Student: How does a binder grip a site where exposed hydrophobic side chains lie among polar loops and charges? The target is a bacterial rhodanese-like domain-containing protein: MTTRKWYLPALASLVFGVLGCSERKVDNRDIEFIGLTQLRVLMDEARGNPDKLLLIDPRIASEFAAGHLPGAVNIRLPEVDRAAGRDPMIARHSHIVVYGNDPGSAVAQGMTKKLISRRYKNVRMFAGGIAEWRKAGFALEQSAPEPGG

The starting minibinder is: SEETEEERRERQEKLFELVTKFVRKEAAKMASPEERELMEEIIKQLREDGVSNGEVDEDDDDGSEEYLIRNKAEHLAKYIFYLAKQKLKAMQ

Tutor: All structures and binding effects here are computed, with no experimental check. Mutations are always in the binder, and the residues they touch are the target's.

Student: The first round puts glutamate in place of Thr20 and lysine in place of Arg24. Neither steadily touches the target.

Tutor: It ranks higher and becomes the current lead. The new residues make no steady contact either, so the gain is unexplained.

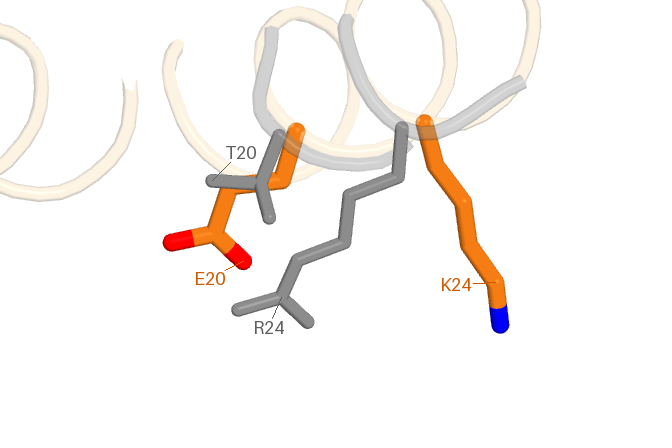
Glu20 and Lys24, with old side chains gray and new ones orange; target residues, blue elsewhere, are too distant to appear. Here and below, any dashes link polar atoms that lie close in one sampled model; the text goes by what most predictions agree on, which may be fewer bonds.

Student: Glutamate in place of Gln45, which grazes target Lys135, and aspartate in place of Val51, which rests on Gly104?

Tutor: A large predicted loss, with no reliable placement. Charge may suit that close loop contact poorly.

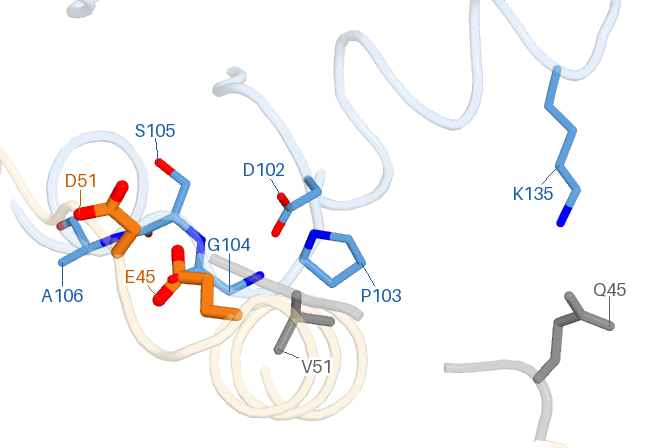
Glu45 and Asp51 on the earlier pose, with target Gly104 and Lys135.

Student: Glutamine in place of Glu55, arginine for Lys72, methionine for Lys78 and lysine for Tyr82? The first two touch the target's Gly104–Val107 stretch, Lys78 meets Asn28 and Arg29, and Tyr82 meets Phe33 and Gly35.

Tutor: It ranks far lower, with no dependable pose. Disturbed hydrogen bonds to the target backbone could contribute.

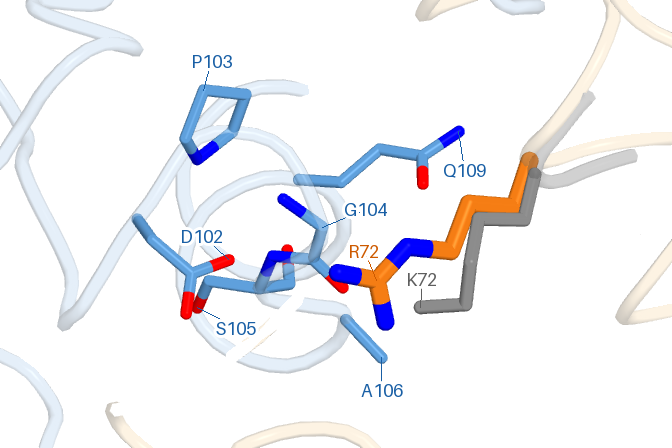
Arg72 on the earlier pose, near target Gly104.

Student: Phenylalanine in place of His75, asparagine for Lys78, glycine for Met30 and glutamate for Asp60? His75 lies against target Ile31, Phe33, Gln109 and Met125, Lys78 against Asn28 and Arg29; the others lack contacts.

Tutor: A predicted gain, and all four are kept. Phe75 retains histidine's partners, while Asn78 only grazes the target. A nonpolar ring plausibly suits that largely hydrophobic patch, though this round doesn't isolate it.

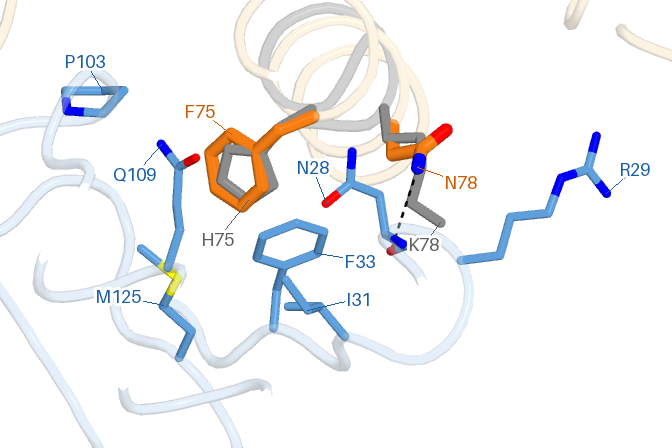
Phe75 and Asn78 with target Arg29, Ile31, Phe33 and Met125.

Student: Glycine in place of Lys29, which has no partner, and alanine in place of Tyr82, which touches target Phe33 and Gly35?

Tutor: Far behind in the prediction, with no trustworthy pose. Removing the ring may cost packing, or glycine may loosen the first helix.

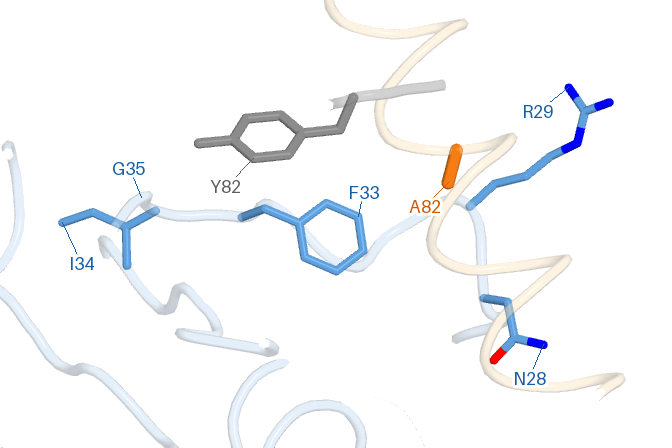
Ala82 on the earlier pose, near target Phe33.

Student: Asparagine in place of Asp49, arginine for both Leu76 and Tyr79, and tryptophan for Tyr82? Asp49 pairs with target Lys135; the others together cover Pro103, Phe33 and Ala127.

Tutor: It ranks far lower and cannot be placed reliably. Two charges on a hydrophobic surface are a likely burden.

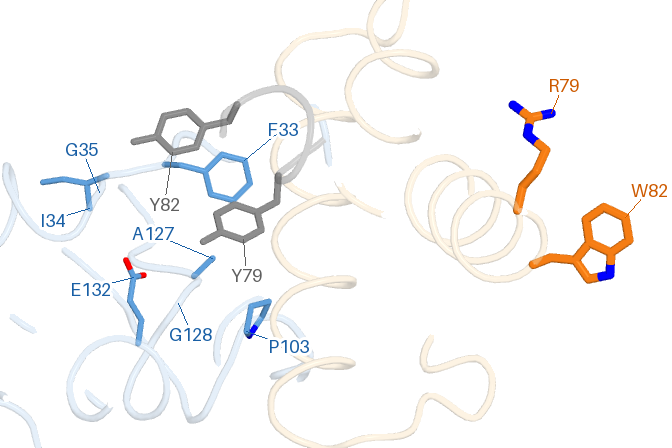
Arg79 and Trp82 on the earlier pose, with target Phe33 and Pro103.

Student: Aspartate in place of Glu26, arginine for Val51, asparagine for Ser52 and serine for Asn78? Ser52 hydrogen-bonds to target Asp102; the others touch little or nothing.

Tutor: A large predicted loss. The binder shifts and positions 51 and 52 lose contact, suggesting that their loop is an anchor.

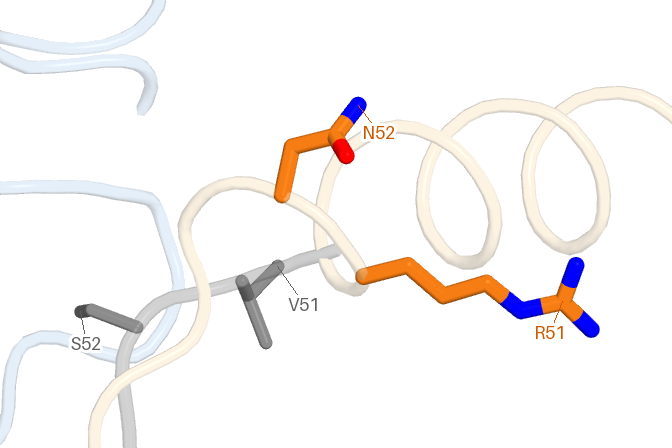
Arg51 and Asn52, with the old binder overlaid on the new pose.

Student: Tryptophan in place of the unpartnered Lys29, and leucine in place of Gly54, which brushes target Gly104?

Tutor: This ranks far lower. Neither makes steady contact, the binder moves, and Ser52 loses target Asp102. Perhaps the loop needs glycine's flexibility.

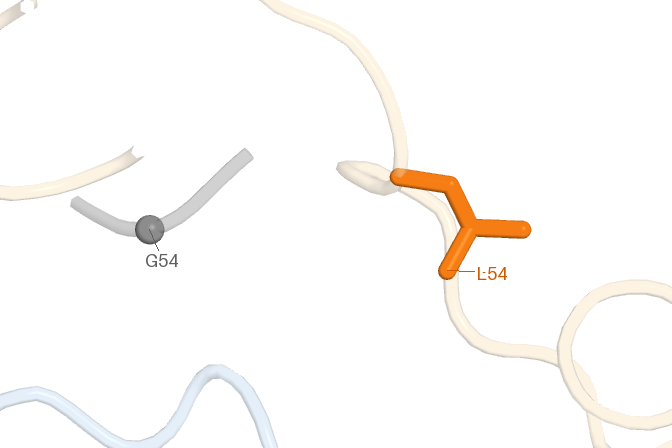
Leu54, with the old binder overlaid on the new pose.

Student: Just glutamate in place of that Lys29?

Tutor: Level in the prediction, so it isn't kept. It forms a salt bridge with target Arg29, but water may compete too well for that to pay.

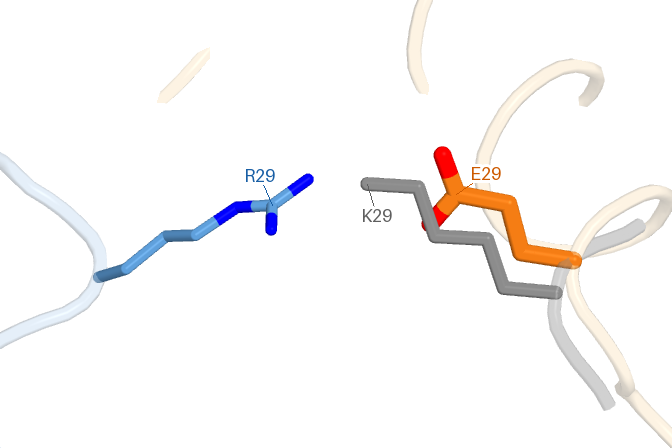
Binder Glu29 with target Arg29.

Student: Leucine in place of Asp61, a loop residue without steady contacts?

Tutor: It comes out ahead in the prediction and becomes the current lead. Leu61 settles against target Ala106, and binder Asp57 reaches Val107. Extending the nonpolar contact probably helps.

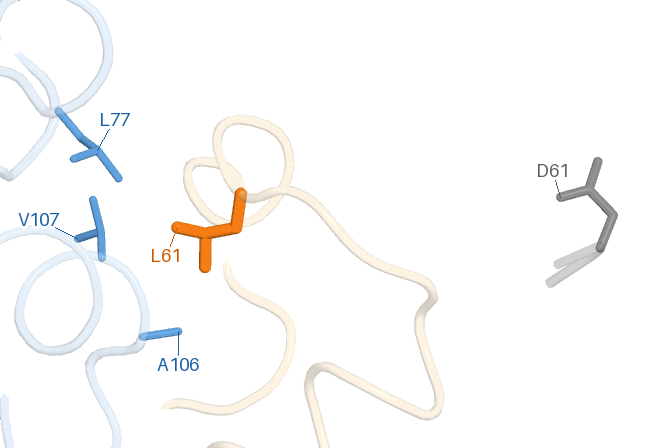
Leu61 near target Ala106 and Val107, with the old binder overlaid.

Student: Glutamate in place of Asp49, valine for Lys72, phenylalanine for Tyr79 and lysine for Tyr82? Asp49 pairs with target Lys135, Lys72 hydrogen-bonds to Gly104's backbone, and both tyrosines touch Phe33.

Tutor: A large predicted loss. The salt bridge and Phe33 contacts survive, and Lys82 adds backbone hydrogen bonds. Valine's inability to replace lysine's bond is one possible cause.

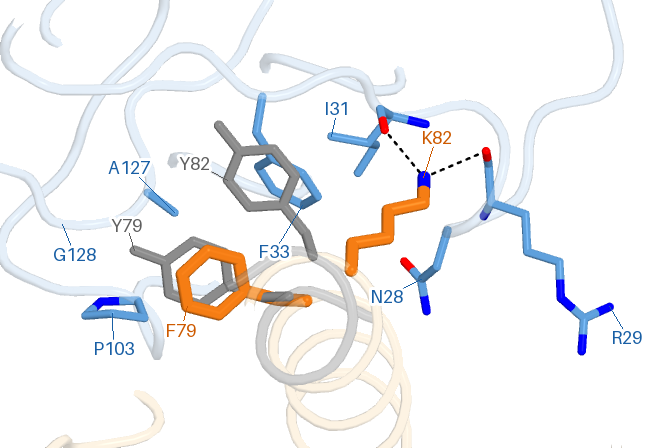
Phe79 and Lys82 with target Arg29, Ile31 and Phe33.

Student: Glutamine in place of Glu74, which hydrogen-bonds to target Asn28, and tyrosine in place of Phe75 on the Ile31 patch?

Tutor: It falls far behind in the prediction. Gln74 loses the bond, while Tyr75 keeps the patch and adds Asn28. Burying its hydroxyl may be costly.

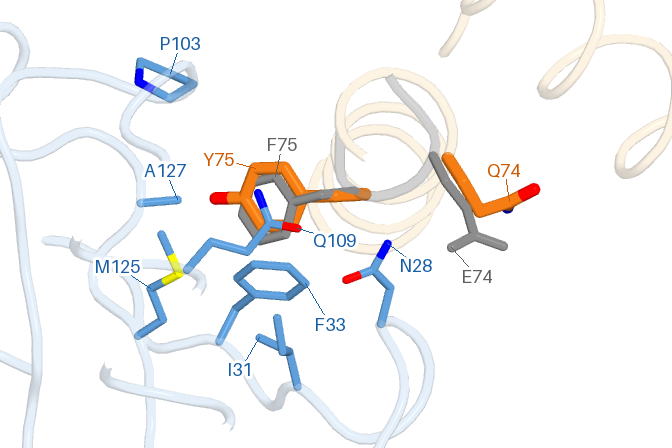
Gln74 and Tyr75 with target Asn28, Ile31 and Met125.

Student: Histidine in place of Phe75 on that patch, and glutamine in place of Ile80, which lacks target contacts?

Tutor: It ranks lower. His75 loses target Ile31, although glutamine might also unsettle the binder's own packing.

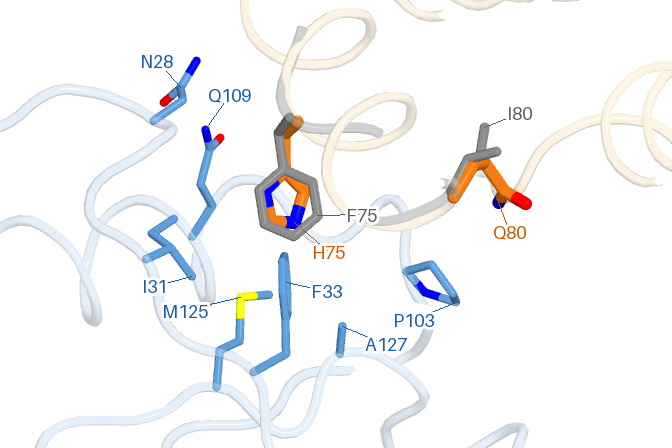
His75 and Gln80 with target Ile31, Phe33 and Met125.

Student: Histidine in place of Phe75 again, with arginine for Asn78 and alanine for Ile42 and Asp57? Asn78 grazes target Arg29, Ile42 has no partner, and Asp57 touches Val107 near the like-charged Glu63.

Tutor: About even in the prediction, so the current lead stays. His75 keeps the whole patch, Ala57 meets Ala106, and Arg78 lies against Asn28 and the like-charged Arg29. Gains and costs may cancel.

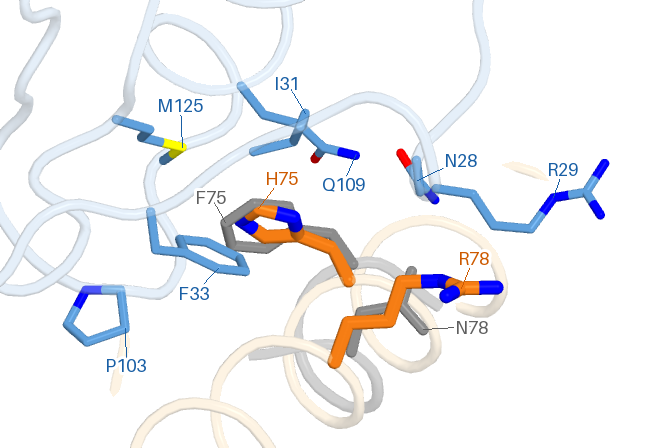
His75 and Arg78 with target Asn28, Arg29 and Ile31.

Student: Phenylalanine in place of Leu76, which sits on target Pro103?

Tutor: A large predicted loss from one mutation. The ring also reaches Gly104, but binder Asp49 loses its salt bridge. The space seems too tight for it.

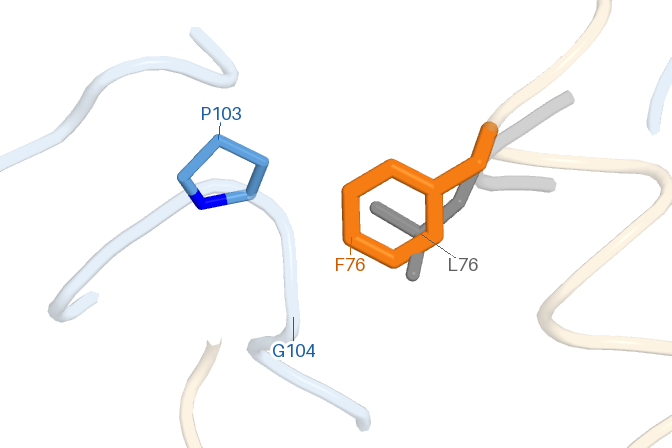
Phe76 with target Pro103 and Gly104.

Student: Valine in place of Arg36, leucine for Val51, lysine for Asn78 and glutamate for Lys87? Val51 rests on target Gly104, Asn78 skims Arg29 and Phe33, and the others lack contacts.

Tutor: It ranks far lower. Leu51 spreads across target Asp102–Gly104 and Lys78 bonds to Ile31's backbone, but the binder shifts. Extra bulk may displace it.

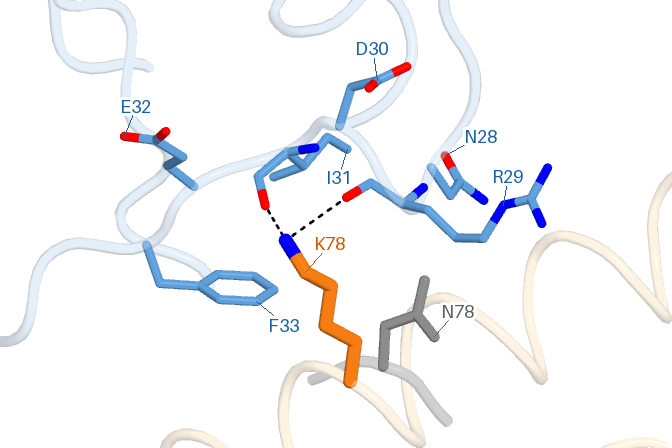
Lys78 with target Arg29, Ile31 and Phe33.

Student: Glycine in place of Leu46, leucine for Val51, tyrosine for Asp57 and valine for Tyr79? Leu46 grazes target Pro103, Val51 meets Gly104, Asp57 meets Val107, and Tyr79 spans Phe33, Pro103 and Ala127.

Tutor: Far behind in the prediction, without a credible pose. Losing the spanning ring is one suspect among four.

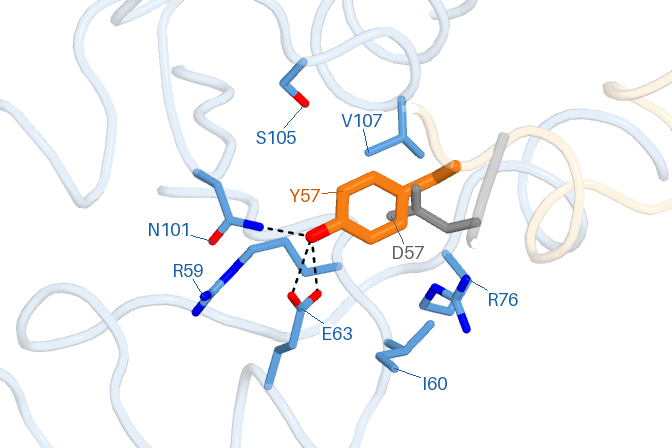
Tyr57 with target Glu63, Arg76 and Val107.

Student: Histidine in place of Ser52 and glutamine in place of Glu74, which hydrogen-bond to target Asp102 and Asn28 respectively?

Tutor: A predicted loss. His52 keeps its bonds and adds contact with Asn101, while Gln74 only brushes Asn28. That missing bond or histidine's size could be responsible.

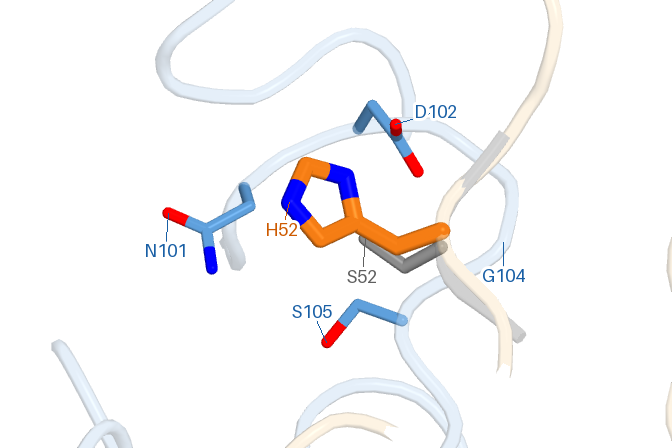
His52 with target Asn101 and Asp102.

Student: Which design ranks highest overall?

Tutor: The one carrying Glu20, Lys24, Gly30, Glu60, Leu61, Phe75 and Asn78, far ahead of the start in the prediction: SEETEEERRERQEKLFELVEKFVKKEAAKGASPEERELMEEIIKQLREDGVSNGEVDEDELDGSEEYLIRNKAEFLANYIFYLAKQKLKAMQ

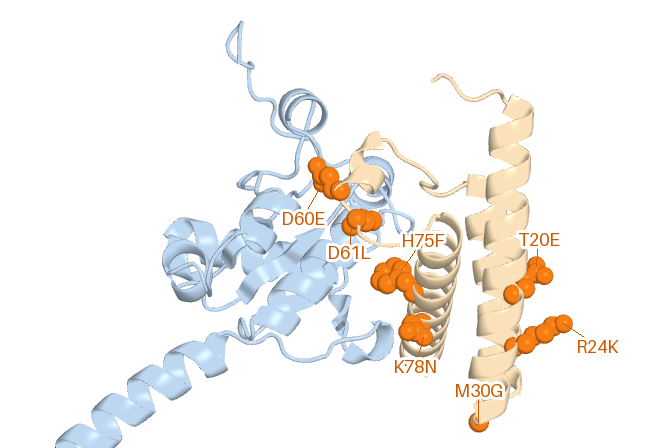
The final complex, target pale blue and binder pale orange, with changed side chains as orange spheres.

Student: So what does this target want?

Tutor: The predictions favor a hydrophobic face on the binder's fourth helix: Phe75 on target Ile31 and Met125, Tyr79 and Tyr82 against Phe33, and leucine rather than phenylalanine at 76, on Pro103. Leu61 extends the packing to target Ala106.

Around that face, they favor keeping binder Ser52 bonded to target Asp102, Asp49 to Lys135, Lys72 to Gly104, and Asn71 and Glu74 to Asn28, though none of these is tested alone. Mostly on the evidence of combined mutations, they discourage charge or an added hydroxyl in the middle of the hydrophobic face, loss of its rings, and bulk or charge in the binder's Val51–Gly54 loop.